# Review of a minibinder against a Bacillus DUF1433 protein

The target was a DUF1433 domain-containing protein from Bacillus: MRKRYLFLIIVIILIFFGGYKYREHKNEQKEQVIKDKAEKVAIQYFKEQENLDITVTKFKFTPSDLGSIFVSGHVTTEPTRRILAVVNYKDNYKVESTGLDEEKK

The starting design was an 85-residue minibinder: SSPFKVTLSEEREEFVRNHADRIAAALGKVFAEFGAKPSELLAPMGGPDPNDPDGLSFFFLIERNGRIWLYIVDDDGDIEVVLLP

Here is the predicted structure of the unmutated complex.
């Protein structure tokens, strides 16, 4: 009798732990999808609008109620020339704003 | 002035115009609490939350100490500070 309910307790713990790990993994996948799409949109924007090739180096999600992700990096051939794209992933990945260092002369 | 130039979409420019008084008030809190200066402001930003039509969020790109900072002002007037790269 003691071994039976101890076994059931262990099984219940394993089920809850498995469920927790599954949810955590799904959340990480969701964020990576957003980052990948936002990166592609930012690269396309700078290529089409500025004729610049960029290297993305960092992402920052805003609070979830803003629906924006900050995509930052630099011009590929000019590592000190910073770029920023603010992408609204809750509104069809629209580029809401951009930042770009002016070209030095 | 900063060599980092921010371009807003037409939609974001309209948002700034339509909410100028609220943006000024939120920005005033950032200046007062953190000692930021108007000359350091790169752009006011923000917009309606697509999932909350009554919600507005304000945030500001400010260049300080050679770095770009994001200041986020929520509905309660609390400010979050985030360093961008």
């Amino acid at each position: 009798m003691r071994k039976r309910y101890l076994f059931l307790i262990i099984v219940i713990i394993l089920i809850f732990f498995g469920g927790y790990k599954y949810r955590e993994h799904k959340n990480e996948q969701k964020e990576q999808v957003i980052k990948d799409k936002a990166e592609k949109v930012a690269i396309q924007y700078f290529k089409e609008q500025e004729n610049l090739d960029i290297t993305v180096t960092k992402f920052k999600f805003t609070p979830s109620d803003l629906g924006s992700i900050f995509v930052s990096g630099h011009v590929t051939t000019e590592p000190t020339r910073r770029i920023l794209a603010v992408v609204n992933y809750k509104d069809n990945y629209k580029v809401e704003s951009t930042g770009l260092d002016e070209e030095k002369k | 002035s900063s060599p980092f130039k921010v371009t807003l979409s037409e939609e974001r420019e309209e948002f700034v115009r339509n909410h100028a008084d609220r943006i000024a008030a939120a920005l005033g809190k950032v200046f007062a609490e953190f000692g930021a200066k108007p000359s350091e402001l790169l752009a006011p930003m923000g917009g309606p939350d697509p999932n909350d039509p009554d919600g507005l969020s304000f945030f500001f790109l400010i260049e300080r100490n050679g770095r770009i900072w994001l200041y986020i002002v929520d509905d309660d007037g609390d400010i979050e500070v985030v360093l961008l790269p």

All structures and outcomes here were computed from a model and remain untested by experiment.

The binder's first strand and flanking loops formed backbone hydrogen bonds with target Glu96, Thr98, Leu100 and Glu102. Its sheet covered the hydrophobic target residues Leu66, Phe70 and Leu84, while binder Glu63 formed a salt bridge with target Arg82.

Each variant was built on and compared with the best design so far, called the reference. Substituted positions always belong to the binder.

## The chain ends and the paired strand

The first substitution was Pro85 to Gln, where proline had rested against target Lys58 and Ser72. The variant was predicted to bind more tightly and became the reference. Glutamine kept the Ser72 contact and hydrogen-bonded to the backbone of target Gly73 and Ile83, which probably explained the gain.

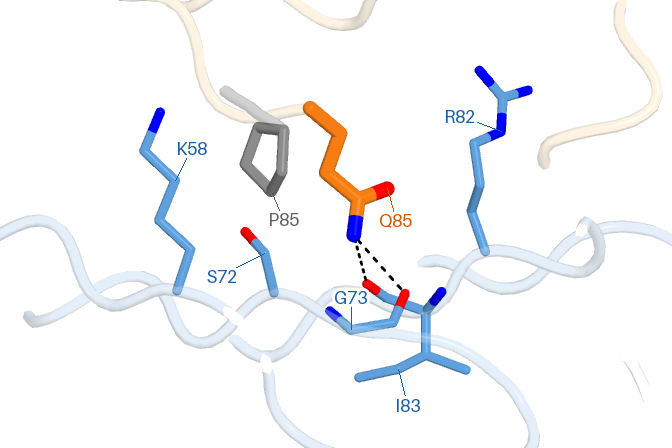
Pro85 to Gln, with the old side chain gray, the new one orange, and target residues including Ser72, Gly73 and Ile83 blue. In every panel, a dashed line is a polar contact in that particular model; the discussion ignores those that don't recur across predictions.

Pro50 to Ala, Glu63 to Lys and Glu80 to His changed residues touching target Leu66, Arg82 and Pro63, respectively. Against the reference, predicted binding was a tie, and none was kept. Ala50 and His80 made little contact, and Lys63 put a positive charge beside target Arg82. New contacts elsewhere with target Glu102 and Arg82 may have compensated.

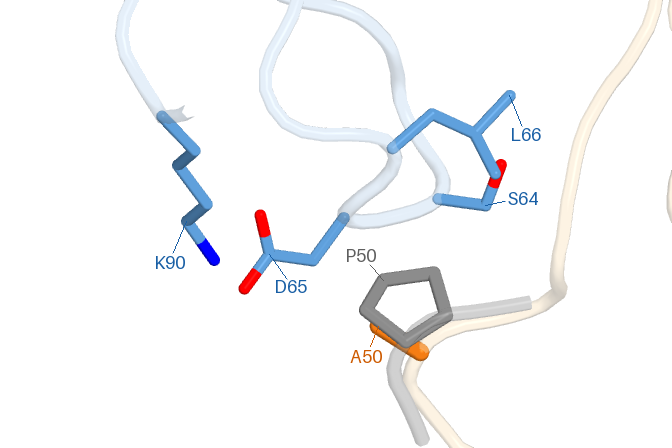
Pro50 to Ala, with target Asp65 and Leu66.

Phe4 to Leu, Lys5 to Leu and Gln85 to Leu came together. Phe4 had lain across target residues 82–84 and 99–101, Lys5 had paired with target Glu102, and Gln85 had bonded to the target backbone. The set appeared to leave predicted affinity far lower. Leu4 lost target Ile83 and Leu84, and the salt bridge and glutamine hydrogen bonds disappeared. Any of these losses could have mattered.

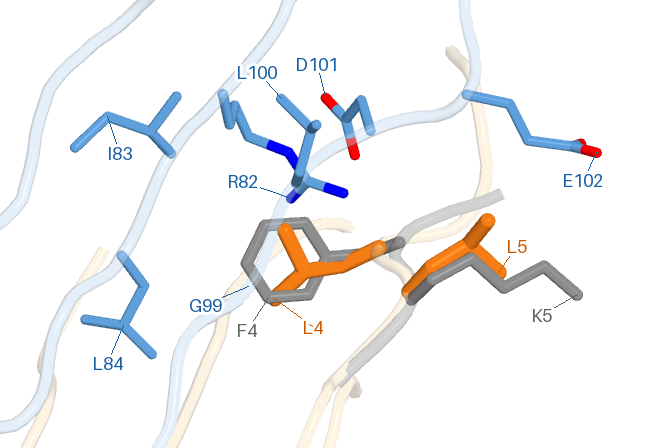
Phe4 to Leu and Lys5 to Leu, with target residues 82–84 and 99–102.

Pro3 to Asn, Thr7 to Asn and Arg12 to Gln altered residues contacting target Glu102, Thr98 and Glu96, respectively. This variant was predicted to associate more readily than the reference, and all three were carried forward. Those contacts persisted, offering no clear explanation. Elsewhere, binder Ile72 shifted toward target Thr62 and Leu66, and binder Glu80 bonded to target Ser64.

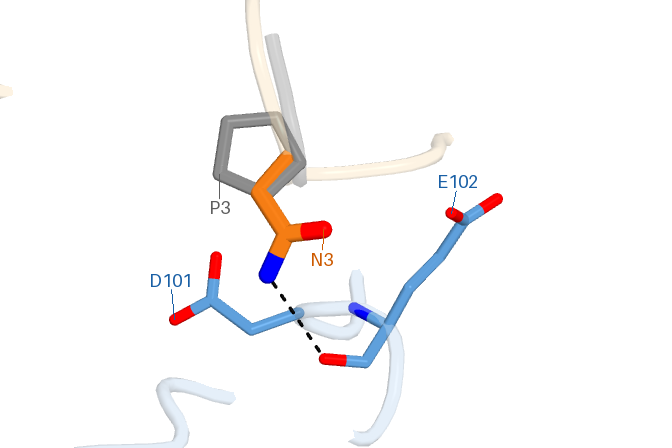
Pro3 to Asn, with target Asp101 and Glu102.

Asn7 to Thr reversed one of these substitutions, at a residue paired through its backbone with target Thr98. The variant was predicted to bind much like the reference, so Asn7 stayed. The backbone bond survived, suggesting that the preceding gain had not depended on asparagine here.

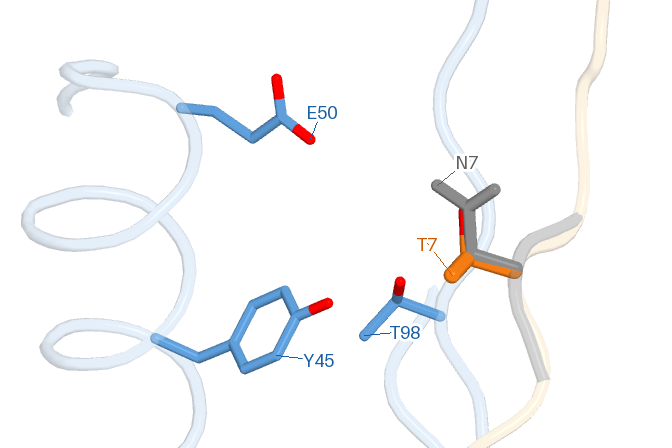
Asn7 to Thr, with target Tyr45, Glu50 and Thr98.

## The target's Leu66 loop and the interface edges

Ser57 to Tyr enlarged a residue that only grazed target Leu66. The computed comparison with the reference was a draw, and serine stayed. The ring settled against that leucine, but binder Ile72 left it and binder Glu80 lost a bond to target Ser64, possibly cancelling the benefit.

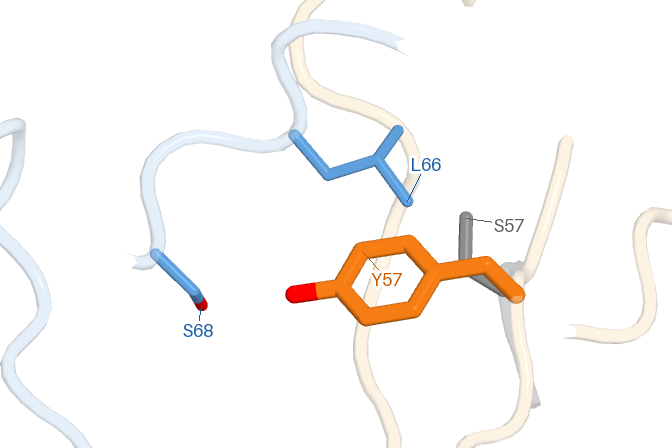
Ser57 to Tyr, with target Leu66 and Ser68.

Gly47 to Lys added a side chain where there had been no lasting contact. It seemed to leave predicted affinity where it was, and the reference stood. Lysine formed a salt bridge with target Glu96 and hydrogen bonds to target Ser68 and the Leu66 backbone. The cost of ordering and desolvating a long, charged side chain may have offset them.

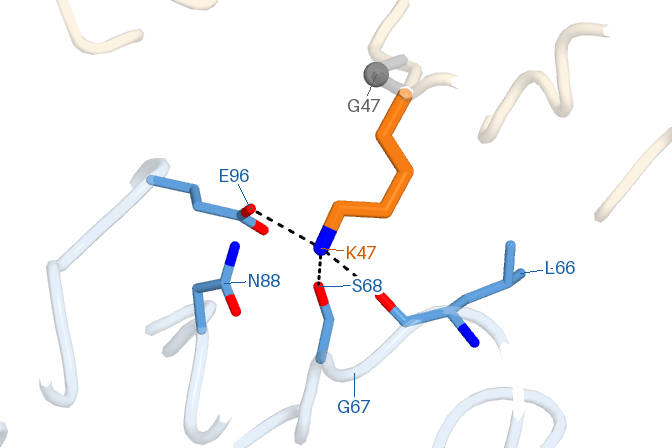
Gly47 to Lys, with target Leu66, Ser68 and Glu96.

Ser9 to Tyr, Glu80 to Tyr and Gln85 to Leu replaced residues hydrogen-bonded to target Glu96, Ser64, and Gly73 plus Ile83, respectively. The variant was expected to associate far less readily than the reference. It could not be placed reliably on the target, so its contacts could not be interpreted.

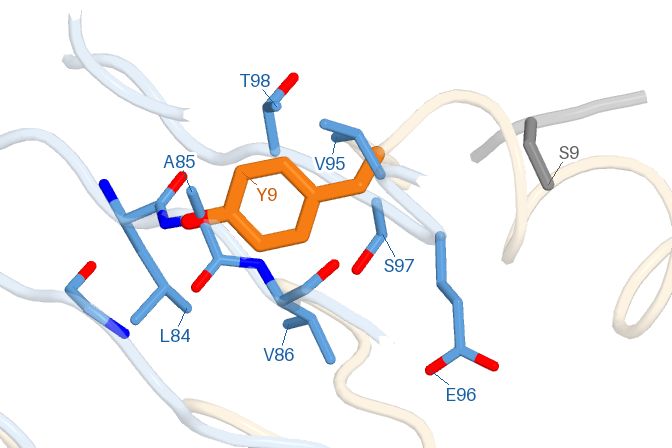
Ser9 to Tyr, overlaid on the earlier design's pose, with target Val86, Val95, Glu96 and Ser97.

Asn7 to His, Ser9 to Tyr and Gln85 to Tyr changed the partners of target Thr98, Glu96, and Gly73 plus Ile83. This binder was predicted to hold the target far more loosely. Those hydrogen bonds remained, and Tyr9 even reached target Tyr45 and Val95, so the local contacts did not explain the drop. Tyr9 was suspect, having appeared in two poor variants, but was never tested alone.

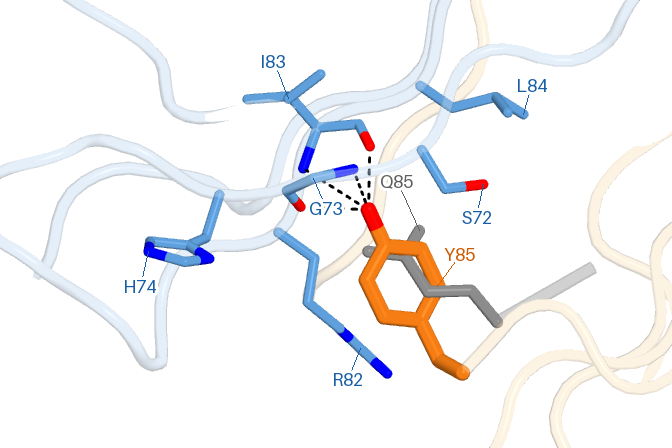
Gln85 to Tyr, with target Ser72, Gly73, Arg82 and Ile83.

Asn7 to Thr, Gly47 to Lys and Ser57 to Tyr were then combined. Of the old residues, only Asn7 had a firm contact, with target Thr98. In predicted binding, the advantage went to the variant, which became the reference. Lys47 again engaged target Leu66, Ser68 and Glu96, while Tyr57 lay against target Pro63 and Leu66. Each substitution had been neutral alone, so the two larger side chains may have cooperated in holding this loop.

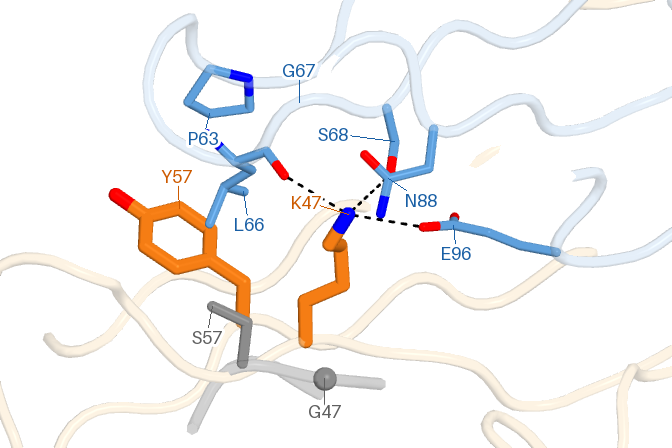
Gly47 to Lys and Ser57 to Tyr, with target Pro63, Leu66, Ser68 and Glu96.

## The hydrophobic face and its polar rim

Val6 to Ser, Leu83 to Asp and Leu84 to Tyr came next. Val6 had brushed target Thr98 and Gly99, Leu83 had bonded through its backbone to target Lys58, and binder Leu84 had covered target Phe70 and Leu84. Modelled affinity appeared to fall sharply. Tyr84 added contacts, but Asp83 made almost none, and binder Gln85 lost its bond to target Gly73. Making two hydrophobic strand residues polar may also have destabilized the binder.

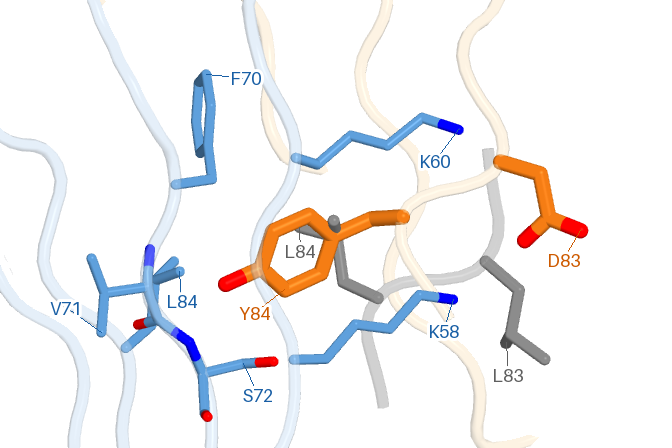
Leu84 to Tyr and Leu83 to Asp, with target Lys58, Lys60, Phe70 and Ser72.

Lys5 to Tyr, Pro50 to Ile and Leu61 to Tyr replaced residues touching target Glu102, Asp65 and Leu84, respectively. The variant was predicted to associate much less readily. The tyrosines added hydrogen bonds to target Glu102 and Ser97, but binder Phe4 lost target Ile83 and Leu84, and binder Met45 lost target Phe70. Crowding by Tyr61 was one possible cause.

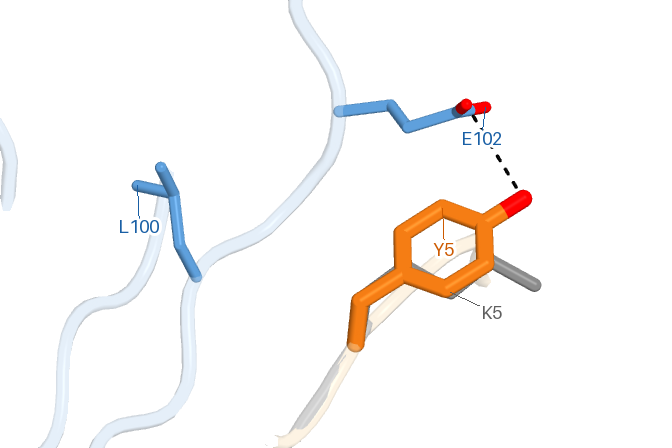
Lys5 to Tyr, with target Leu100 and Glu102.

Lys5 to Arg changed a residue that paired with the backbone of target Leu100 and leaned on target Glu102. The variant was predicted to bind about as tightly as the reference, and lysine stayed. Arginine added a salt bridge to that glutamate, perhaps too exposed to contribute much.

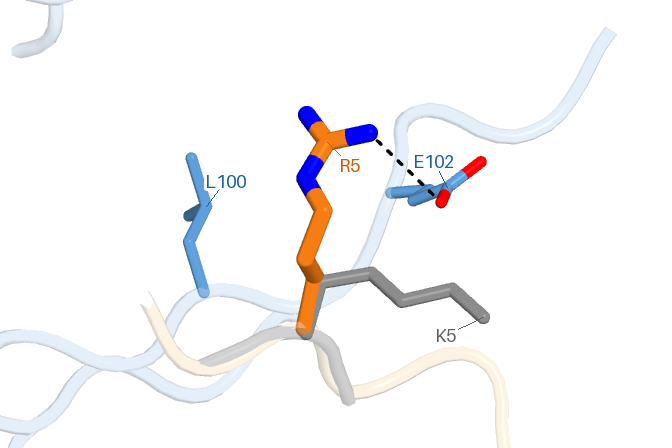
Lys5 to Arg, with target Leu100 and Glu102.

Lys47 to Arg, Pro50 to Ala and Leu84 to His involved the polar network around target Ser68, a contact with target Asp65, and the cover over target Phe70 and Leu84. Computed binding strongly favored the reference. Arg47 traded target Ser68 for Asn88, Ala50 lost contact, and His84 set a polar ring on hydrophobic surface. Their individual effects could not be separated.

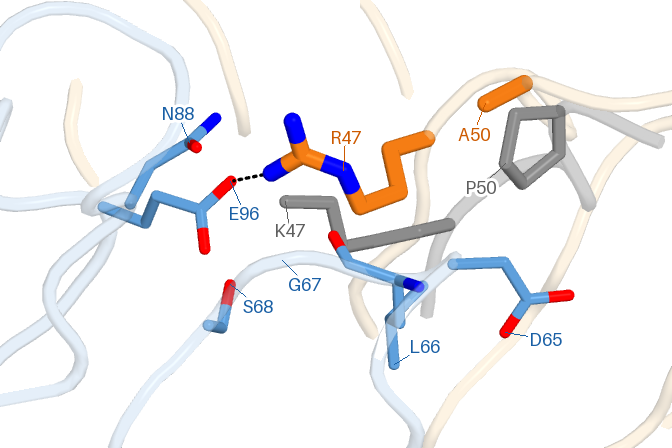
Lys47 to Arg and Pro50 to Ala, with target Asp65, Ser68, Asn88 and Glu96.

Met45 to Val, Asp49 to Phe and Phe59 to Leu followed. Met45 had touched target Phe70, Asp49 had skimmed target Leu66, and Phe59 had spanned both plus target Thr62. The set seemed to leave predicted affinity lower. Phe49 gained contact with target Asp65 and Leu66, but Leu59 no longer reached target Thr62. Added bulk in the loop apparently did not make up for smaller side chains in the sheet.

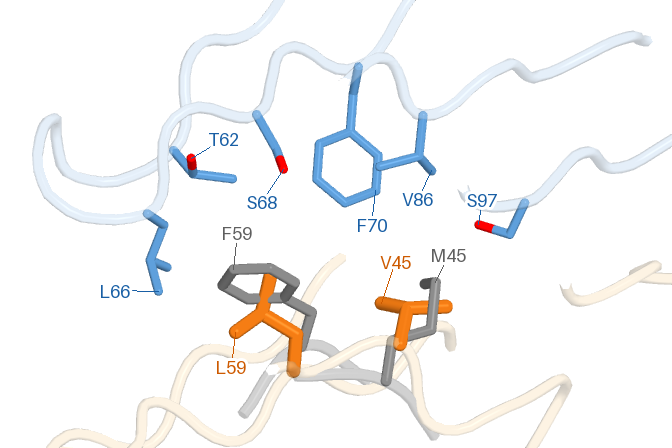
Phe59 to Leu and Met45 to Val, with target Thr62, Leu66 and Phe70.

Arg22 to Lys and Ala32 to Asp, both away from the interface, accompanied Gln85 to Asn, at a residue touching target Ser72, Gly73 and Arg82. The variant was expected to associate as readily as the reference and was not kept. Asn85 preserved the hydrogen bond to target Gly73, suggesting that a shorter amide could serve.

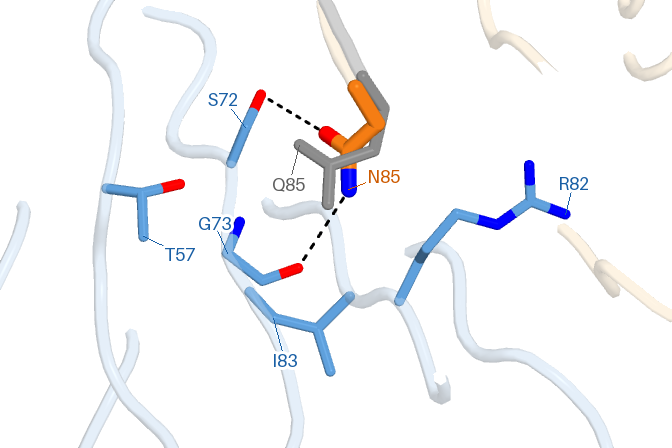
Gln85 to Asn, with target Ser72, Gly73 and Arg82.

Lys5 to His, Glu63 to Gly and Gln85 to Asp changed partners of target Glu102, Arg82 and Gly73, respectively. This binder was predicted to bind far more loosely. His5 retained only its backbone pairing, and the other two positions lost steady contact. Because an earlier variant had tolerated losing the Glu63 salt bridge, that loss alone seemed an unlikely explanation.

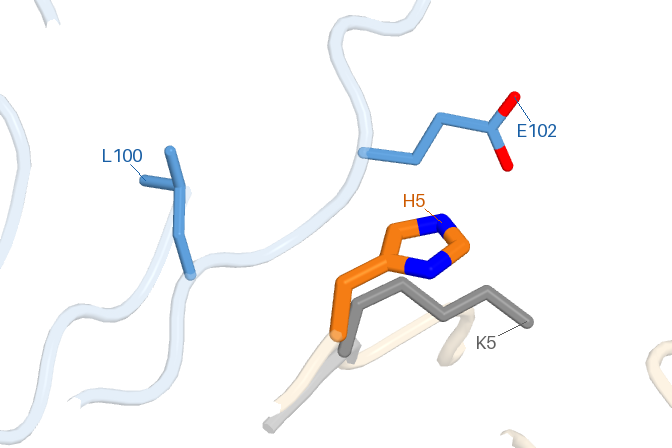
Lys5 to His, with target Leu100 and Glu102.

## The whole interface

The best design combined Pro3 to Asn, Arg12 to Gln, Gly47 to Lys, Ser57 to Tyr and Pro85 to Gln. Its interface was modelled with confidence, and it was predicted to bind far better than the start.

Its sequence was: SSNFKVTLSEEQEEFVRNHADRIAAALGKVFAEFGAKPSELLAPMGKPDPNDPDGLYFFFLIERNGRIWLYIVDDDGDIEVVLLQ

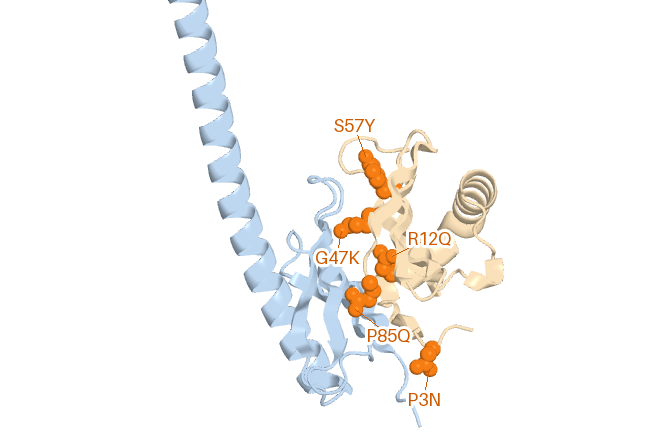
The final complex, with the target pale blue, the binder pale orange, and side chains that differ from the start as orange spheres.

The predictions favored a binder strand paired along target residues 96–102, with Phe4 reaching across to target residues 82–84. They also favored hydrophobic cover over target Leu66, Phe70 and Leu84, supplied by binder Met45, Phe59, Leu61, Leu70 and Leu84. At the target's Leu66 loop, binder Lys47 and Tyr57 were favored together, though neither helped alone. Binder position 85 suited a neutral amide able to bond to the backbone of target Gly73. Binder position 5 accepted Lys or Arg, and position 7 accepted Thr or Asn.

The predictions disfavored variants that shrank binder Phe4 or Phe59, put tyrosine at 9 or 61, replaced binder Leu84 with a polar ring, removed the positive charge at 5, or placed Leu, Tyr or Asp at 85. All of these came in combinations, so they are cautions rather than isolated effects. Additional contacts did not by themselves ensure better predicted binding.